# Designing a nanobody against an EfeO-type cupredoxin-like protein

The target is an EfeO-type cupredoxin-like domain-containing protein from Ignavibacteria, possibly just one domain of it.

Target sequence: MKNLIFVFSFFFFSGMLYAQADTTIILNEDVENFAVPEELEIEVGKTVKFMTTGAEFRILILDAFDIFENEDSNVTIDLNSDSPESAIYKLKKRATSIEKIYFIFCITNNTWIEAPPRIVLNAAR

Starting nanobody: QVQLVESGGGLVQAGGSLRLSCAASGYILSIIEAGWFRQAPGKEREGVAAMMPVVGFTLYADSVKGRFTISRDKGKNTVYLQMDSLKPEDTATYYCAAFIEIGPNRYENHWGQGTQVTVSS

Co-folded model of the target and the binder:
Amino acid sequence: MKNLIFVFSFFFFSGMLYAQADTTIILNEDVENFAVPEELEIEVGKTVKFMTTGAEFRILILDAFDIFENEDSNVTIDLNSDSPESAIYKLKKRATSIEKIYFIFCITNNTWIEAPPRIVLNAAR
Amino acid sequence: QVQLVESGGGLVQAGGSLRLSCAASGYILSIIEAGWFRQAPGKEREGVAAMMPVVGFTLYADSVKGRFTISRDKGKNTVYLQMDSLKPEDTATYYCAAFIEIGPNRYENHWGQGTQVTVSS
């Protein structure tokens, strides 16, 4: 009895802790701007991931080093039903706030967005 | 102040080719993305081809893949659609669209007025 409960506790913790980001941006082909929220306000040092509800998307973030730690100049994220979640991105520590627009292609519908979504990175207080 | 003007449409027999041009005029710092859409009478407008020049990304609708090629002139603000092996189903008004940078962190989305492509059987 005691050993069985202990095994369940370890399995639950190890399985659940690696999947979490502080915030998830949801991509959906039926919403305006394809992203929910279309404007994400988030603090430095927090984490974000992108997730599709099923449609295939390509996301392009130009000059991602402006807002994300350990990123190169441009980031491309491909999401589909087989790979519905992105890597987890950590927001860069900054003294000043910054706003970053990013671009979404809905490959399923062969459409792209007129008004791109954005991340508003607020400096820590 | 930025304008997109399509040209190169016309009447062609099935199996023929056309080359569409989309010329951008006005002040443009850079082209972030550009693409071609089409709309046949009684149908919804659909994406045909798109590109993001900075990262060399291109995308084609399945119905045109292998037959159409999007490209740009590096020395000009002009985007092209080479259309080969044309079919009657390709008959539509073709529109170019571009998302452009007009200043630091300032962007505009523009559409052309369209050019007619008619493919006879």

The site is built mostly from strands and mixes hydrophobic target residues, such as Leu60, Phe103, Phe105 and Trp112, with polar ones, such as Arg58, Asn110 and Glu114. Numbering runs sequentially along each chain, with no antibody scheme. Nothing here is measured: all structures and binding effects are model predictions.

## 1. E33W

Binder Glu33, in CDR1, has no assignable contacts because the starting design cannot be placed reliably. Is binding predicted to be better with E33W?

Result: Yes, better, and this variant becomes the current lead. Trp33 rests against target Phe105 and Trp112, an aromatic patch that probably prefers a hydrophobic neighbor to a charge.

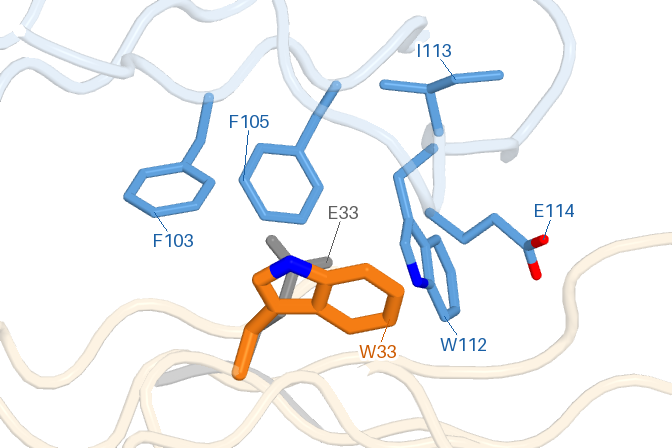
E33W beside target Phe105 and Trp112, with the old side chain gray, the new one orange and target residues blue. Only one of the repeated predictions is pictured each time, with dashes for its possible hydrogen bonds; only those that persist from model to model count as bonds in the text.

## 2. I32N

Binder Ile32, also in CDR1, leans on target Phe103. Does I32N reduce predicted binding?

Result: Yes, sharply, and the binder's position becomes uncertain. A polar amide is probably a poor partner for the phenyl ring.

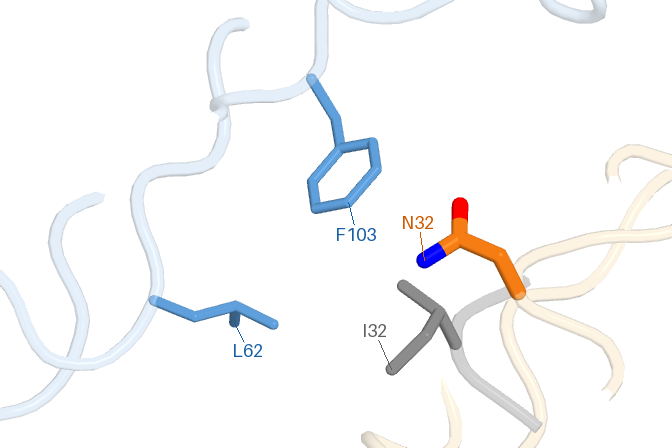
I32N with target Leu62 and Phe103.

## 3. I32F

Were the binder to meet target Phe103 with phenylalanine in place of Ile32, how would it fare?

Result: Likely worse than the current lead, with no dependable binding mode. Hydrophobicity alone seems insufficient here, and isoleucine's compact shape may matter too.

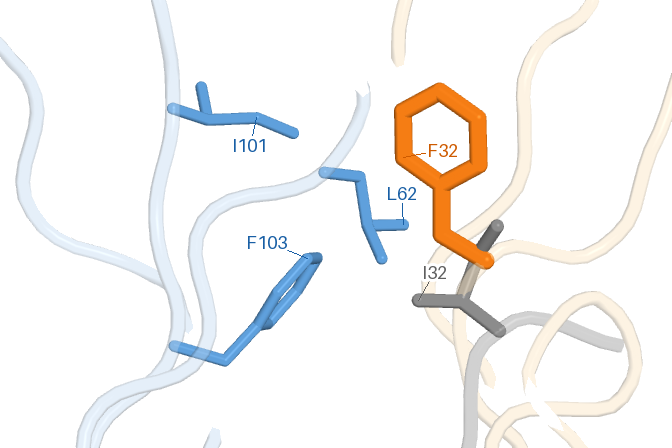
I32F with target Leu62, Ile101 and Phe103.

## 4. V55F

Binder Val55, in CDR2, touches target Leu60 and Asn74. What is the expected outcome of V55F?

Result: Binding is likely impaired. The model cannot settle on a placement, perhaps because the ring needs more room than valine leaves.

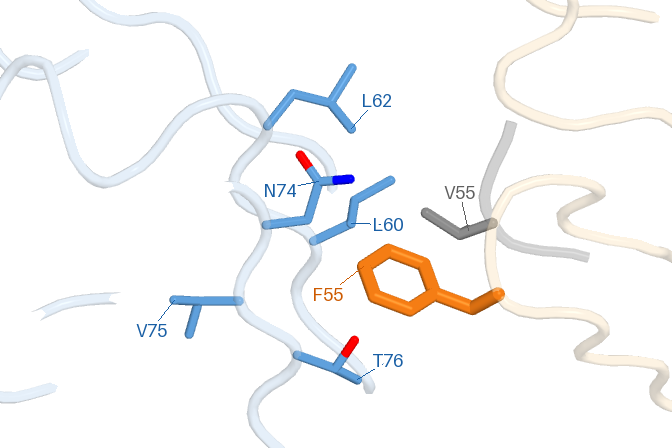
V55F with target Leu60, Asn74 and Thr76.

## 5. I32R, W33L, F57Y and F99L

Binder Ile32 touches target Phe103, and binder Trp33 meets target Phe105 and Trp112. CDR2's Phe57 contacts target Arg58 and Phe105, while CDR3's Phe99 contacts target Ile101, Phe103 and Pro116. Is binding predicted to be better with these four swaps?

Result: No, worse, and no reliable complex emerges. A charge beside target Phe103 is a plausible culprit, but no swap is isolated.

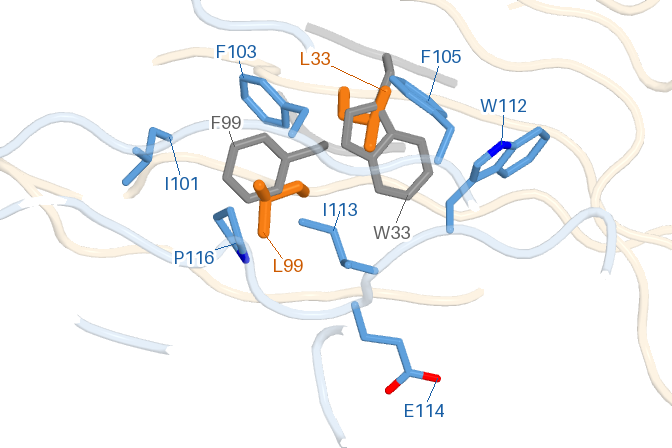
W33L and F99L with target Phe103, Phe105, Trp112 and Pro116.

## 6. G35I, V54W, V55Y and F57Y

Binder Gly35 and Val54 graze target Trp112 and Asn74, respectively. Binder Val55 meets target Leu60 and Asn74, and binder Phe57 meets target Arg58 and Phe105. Do these swaps reduce predicted binding?

Result: Yes, greatly, leaving the placement unresolved. Every swap adds bulk, so crowding may be responsible.

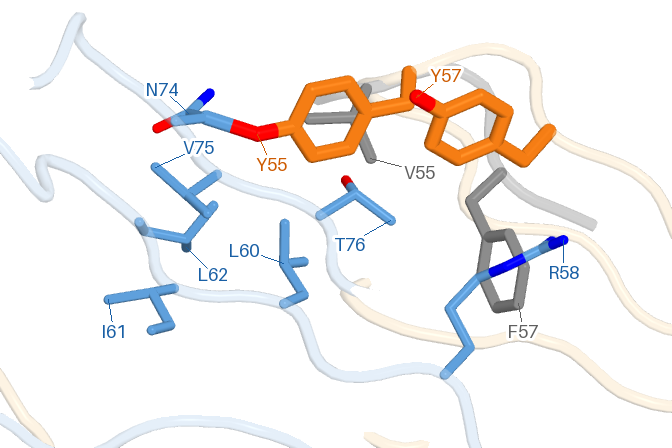
V55Y and F57Y with target Arg58, Leu60 and Asn74.

## 7. L59N

Binder Leu59, in CDR2, lies against target Phe105 and Ile107. How would a binder carrying L59N fare?

Result: Likely far better, and it becomes the current lead. Asn59 keeps the Phe105 contact and hydrogen-bonds to target Asn110 and the backbone of target Ile107. The backbones of binder Gly47 and Val48 also bond to Asn110, and binder Val55 reaches target Thr76. The amide apparently satisfies polar groups that leucine cannot.

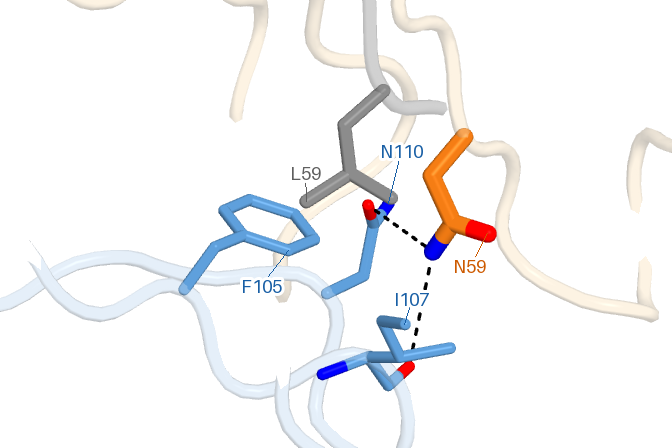
L59N with target Phe105, Ile107 and Asn110.

## 8. W33I, N59L, F99R and R106S

Binder Trp33 now touches target Phe103, Phe105 and Trp112, and binder Asn59 bonds to target Ile107 and Asn110. Binder Phe99 meets target Phe103, Trp112, Glu114 and Pro116, while CDR3's Arg106 has no stable partner. What outcome is expected from the four swaps?

Result: Binding is likely much impaired, and the binder shifts. Ile33 keeps only target Trp112, Arg99 touches target Phe103 and bonds to the Glu114 backbone, and Ser106 stays unengaged. Leu59 still packs, but the hydrogen bonds from binder positions 59 and 48 vanish, probably explaining part of the loss.

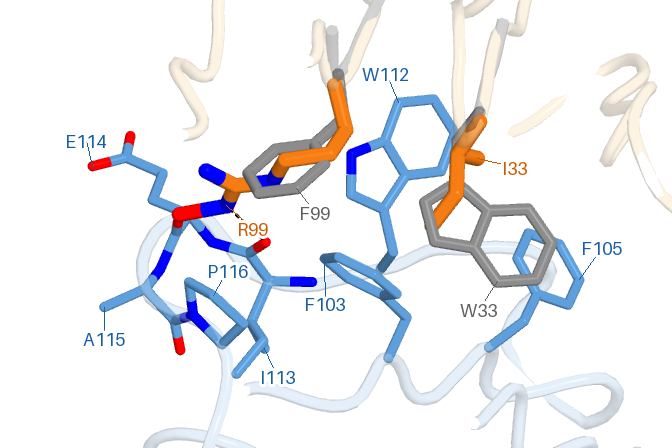
F99R and W33I with target Phe103, Trp112 and Glu114.

## 9. F57Y

Binder Phe57 contacts target Arg58, Phe105 and Ile107. Is binding predicted to be better with F57Y alone?

Result: No, worse. Tyr57 loses target Ile107, binder Trp33 loses target Phe103, and binder Val55 loses target Thr76. The added hydroxyl may disturb the packing in this particular setting.

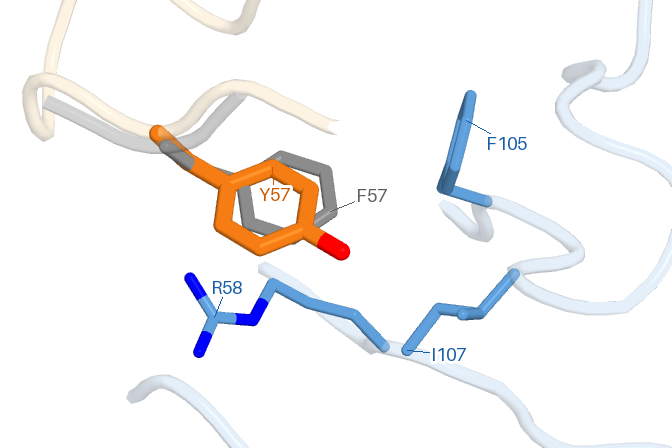
F57Y with target Arg58, Phe105 and Ile107.

## 10. A34L, F57L, N59G and A97G

Binder Ala34 brushes target Trp112, and CDR3's Ala97 sits against it. Binder Phe57 touches target Arg58, Phe105 and Ile107, while binder Asn59 bonds to target Ile107 and Asn110. Do these swaps reduce predicted binding?

Result: Yes, severely, with no trustworthy placement. Removing the Asn59 amide may contribute, though the four effects cannot be separated.

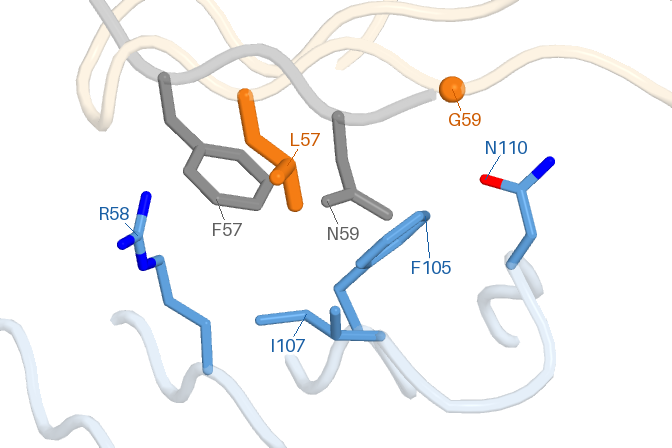
F57L and N59G with target Arg58, Phe105, Ile107 and Asn110.

## 11. A97Y

Binder Ala97 offers just a methyl group to target Trp112. How would the binder fare with A97Y?

Result: Likely worse. Tyr97 still touches Trp112, and binder Asn109 gains a bond to the target's Glu114 backbone. However, binder Phe99 loses Trp112 and binder Val55 loses target Thr76, suggesting that the ring displaces useful contacts.

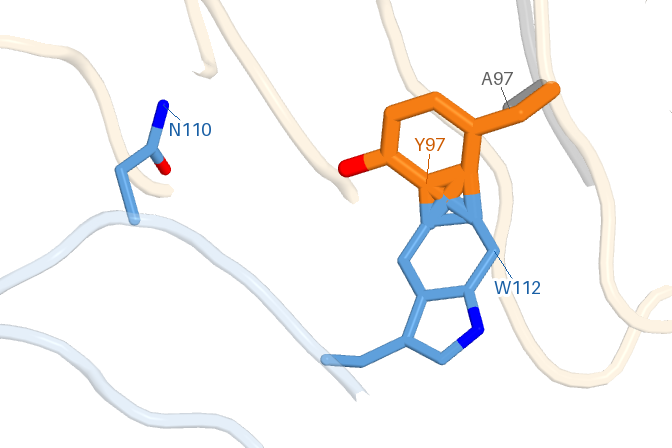
A97Y with target Asn110 and Trp112.

## 12. F57L

Binder Phe57 spans target Arg58, Phe105 and Ile107. What is the expected outcome of F57L alone?

Result: Binding is likely improved, making this the current lead. Leu57 touches only Arg58, but binder Met52 moves from target Leu60 to Phe105, and binder Trp33 gains Leu60. The smaller side chain may let its neighbors settle better.

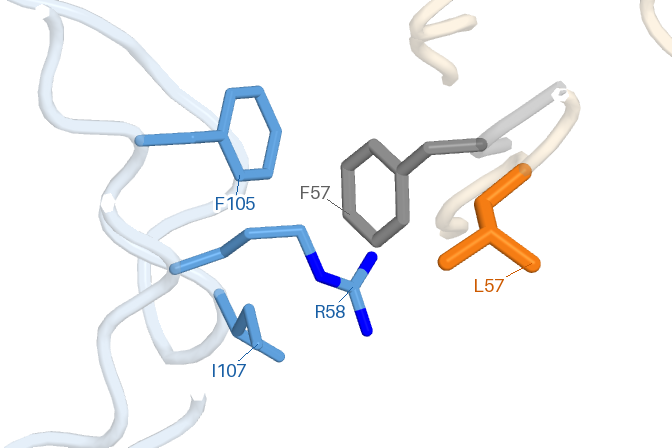
F57L with target Arg58, Phe105 and Ile107.

## 13. Y107Q

Binder Tyr107, in CDR3, covers target Ile101 and Phe103. Is binding predicted to be better with Y107Q?

Result: No, far worse. Gln107 only skims target Ile101 and Pro116. Binder Trp33 loses target Leu60 and Ile104, and binder Met52 loses target Phe105. The ring's packing seems to be lost with nothing to replace it.

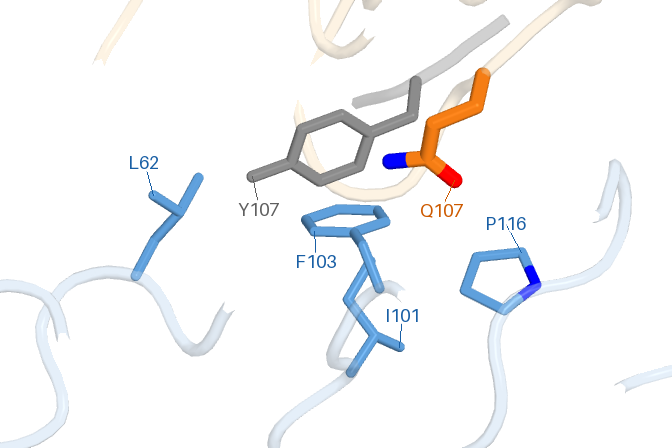
Y107Q with target Ile101, Phe103 and Pro116.

## 14. Y107S

Does replacing binder Tyr107, on target Ile101 and Phe103, with serine reduce predicted binding?

Result: No, binding holds about level, and the current lead stays. Ser107 makes only glancing contacts, and binder Asn109 loses its bond to target Glu114. However, binder Asn105 now touches target Ile101 and bonds to the backbones of target Glu99 and Ile101. Serine may allow a compensating loop arrangement that glutamine does not.

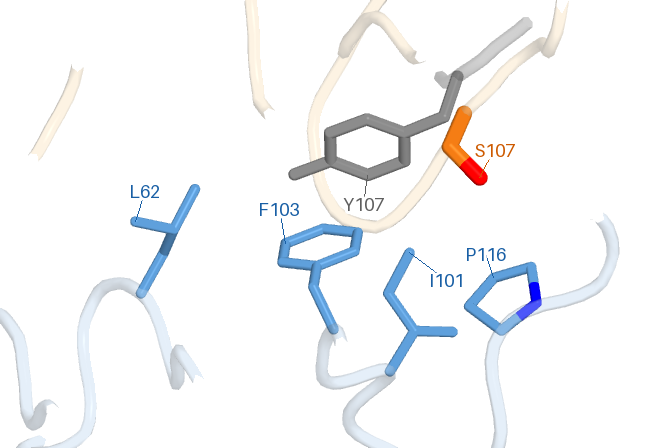
Y107S with target Ile101, Phe103 and Pro116.

## 15. W33L, L57F, N59L and I100V

Binder Trp33 contacts target Leu60, Phe103, Ile104, Phe105 and Trp112. Binder Leu57 touches target Arg58, binder Asn59 bonds to target Ile107 and Asn110, and CDR3's Ile100 has no lasting contact. How would a binder with these swaps fare?

Result: Likely worse. Leu33 keeps only target Trp112, Phe57 and Leu59 both reach target Phe105 and Ile107, and Val100 remains unengaged. The hydrogen bonds from binder positions 59 and 48 disappear. Undoing two earlier gains, at 57 and 59, probably contributes.

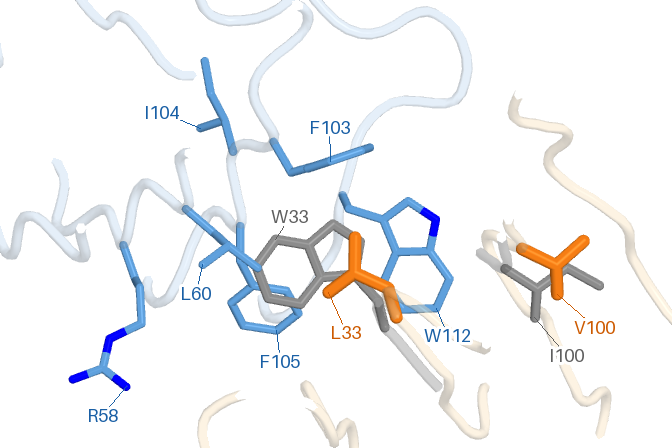
W33L and I100V with target Phe103, Phe105 and Trp112.

## 16. W33L, L57Y, F99L and E101Q

Binder Trp33 covers the target patch around Phe105 and Trp112, and binder Leu57 touches target Arg58. Binder Phe99 meets target Phe103, Trp112, Glu114 and Pro116, while CDR3's Glu101 has no steady partner. What outcome is expected from these swaps?

Result: Binding is likely improved, and the variant becomes the current lead. Leu33 touches target Phe105 and Trp112, Tyr57 touches target Arg58 and Phe105, and Leu99 keeps all its predecessor's partners except Glu114. Gln101 stays unengaged. The contacts do not explain the gain, and no single swap can be credited. Tyr57's earlier setback suggests that its effect depends on its neighbors.

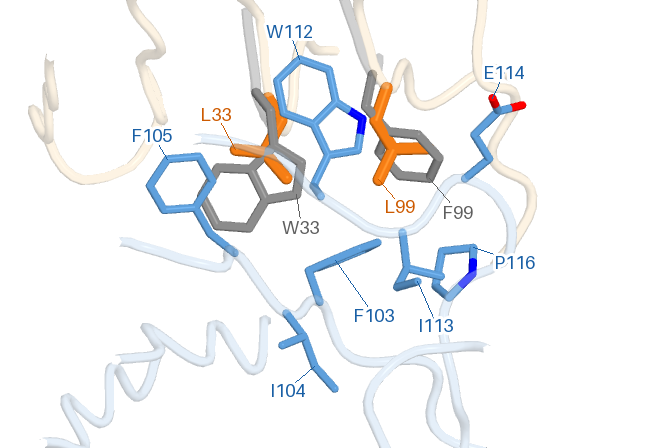
F99L and W33L with target Phe103, Phe105, Trp112 and Pro116.

## What this target wants

Variant 16 is the best overall. It carries E33L, F57Y, L59N, F99L and E101Q relative to the start, is predicted to bind far better, and has a confidently modelled interface.

Final nanobody: QVQLVESGGGLVQAGGSLRLSCAASGYILSIILAGWFRQAPGKEREGVAAMMPVVGYTNYADSVKGRFTISRDKGKNTVYLQMDSLKPEDTATYYCAALIQIGPNRYENHWGQGTQVTVSS

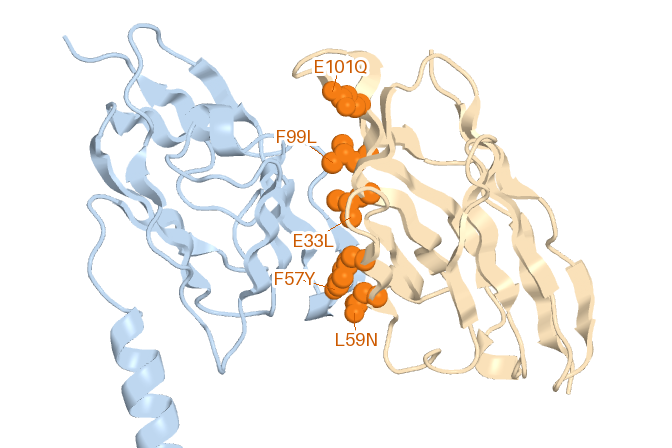
The final complex, with the target pale blue, the binder pale orange and side chains that differ from the start as orange spheres.

The predictions favor hydrophobic cover for target Phe103, Phe105 and Trp112, supplied by binder Ile32, tryptophan or leucine at 33, and phenylalanine or leucine at 99. Framework Phe37 also rests on target Trp112. Beside this patch they favor binder Asn59, which joins the Val48 backbone in bonding to target Asn110. At the other edge, binder Trp111 bonds to target Glu114.

Binder position 57, against target Arg58, depends on context: leucine is favored as a single swap, and tyrosine only in combination. Binder Tyr107 covers target Ile101 and Phe103, with serine a tolerated substitute.

The predictions disfavor glutamate at binder position 33, asparagine or phenylalanine at 32, bulky rings in place of Val55 or Ala97, glutamine at 107, and giving up the hydrogen bonds at 59.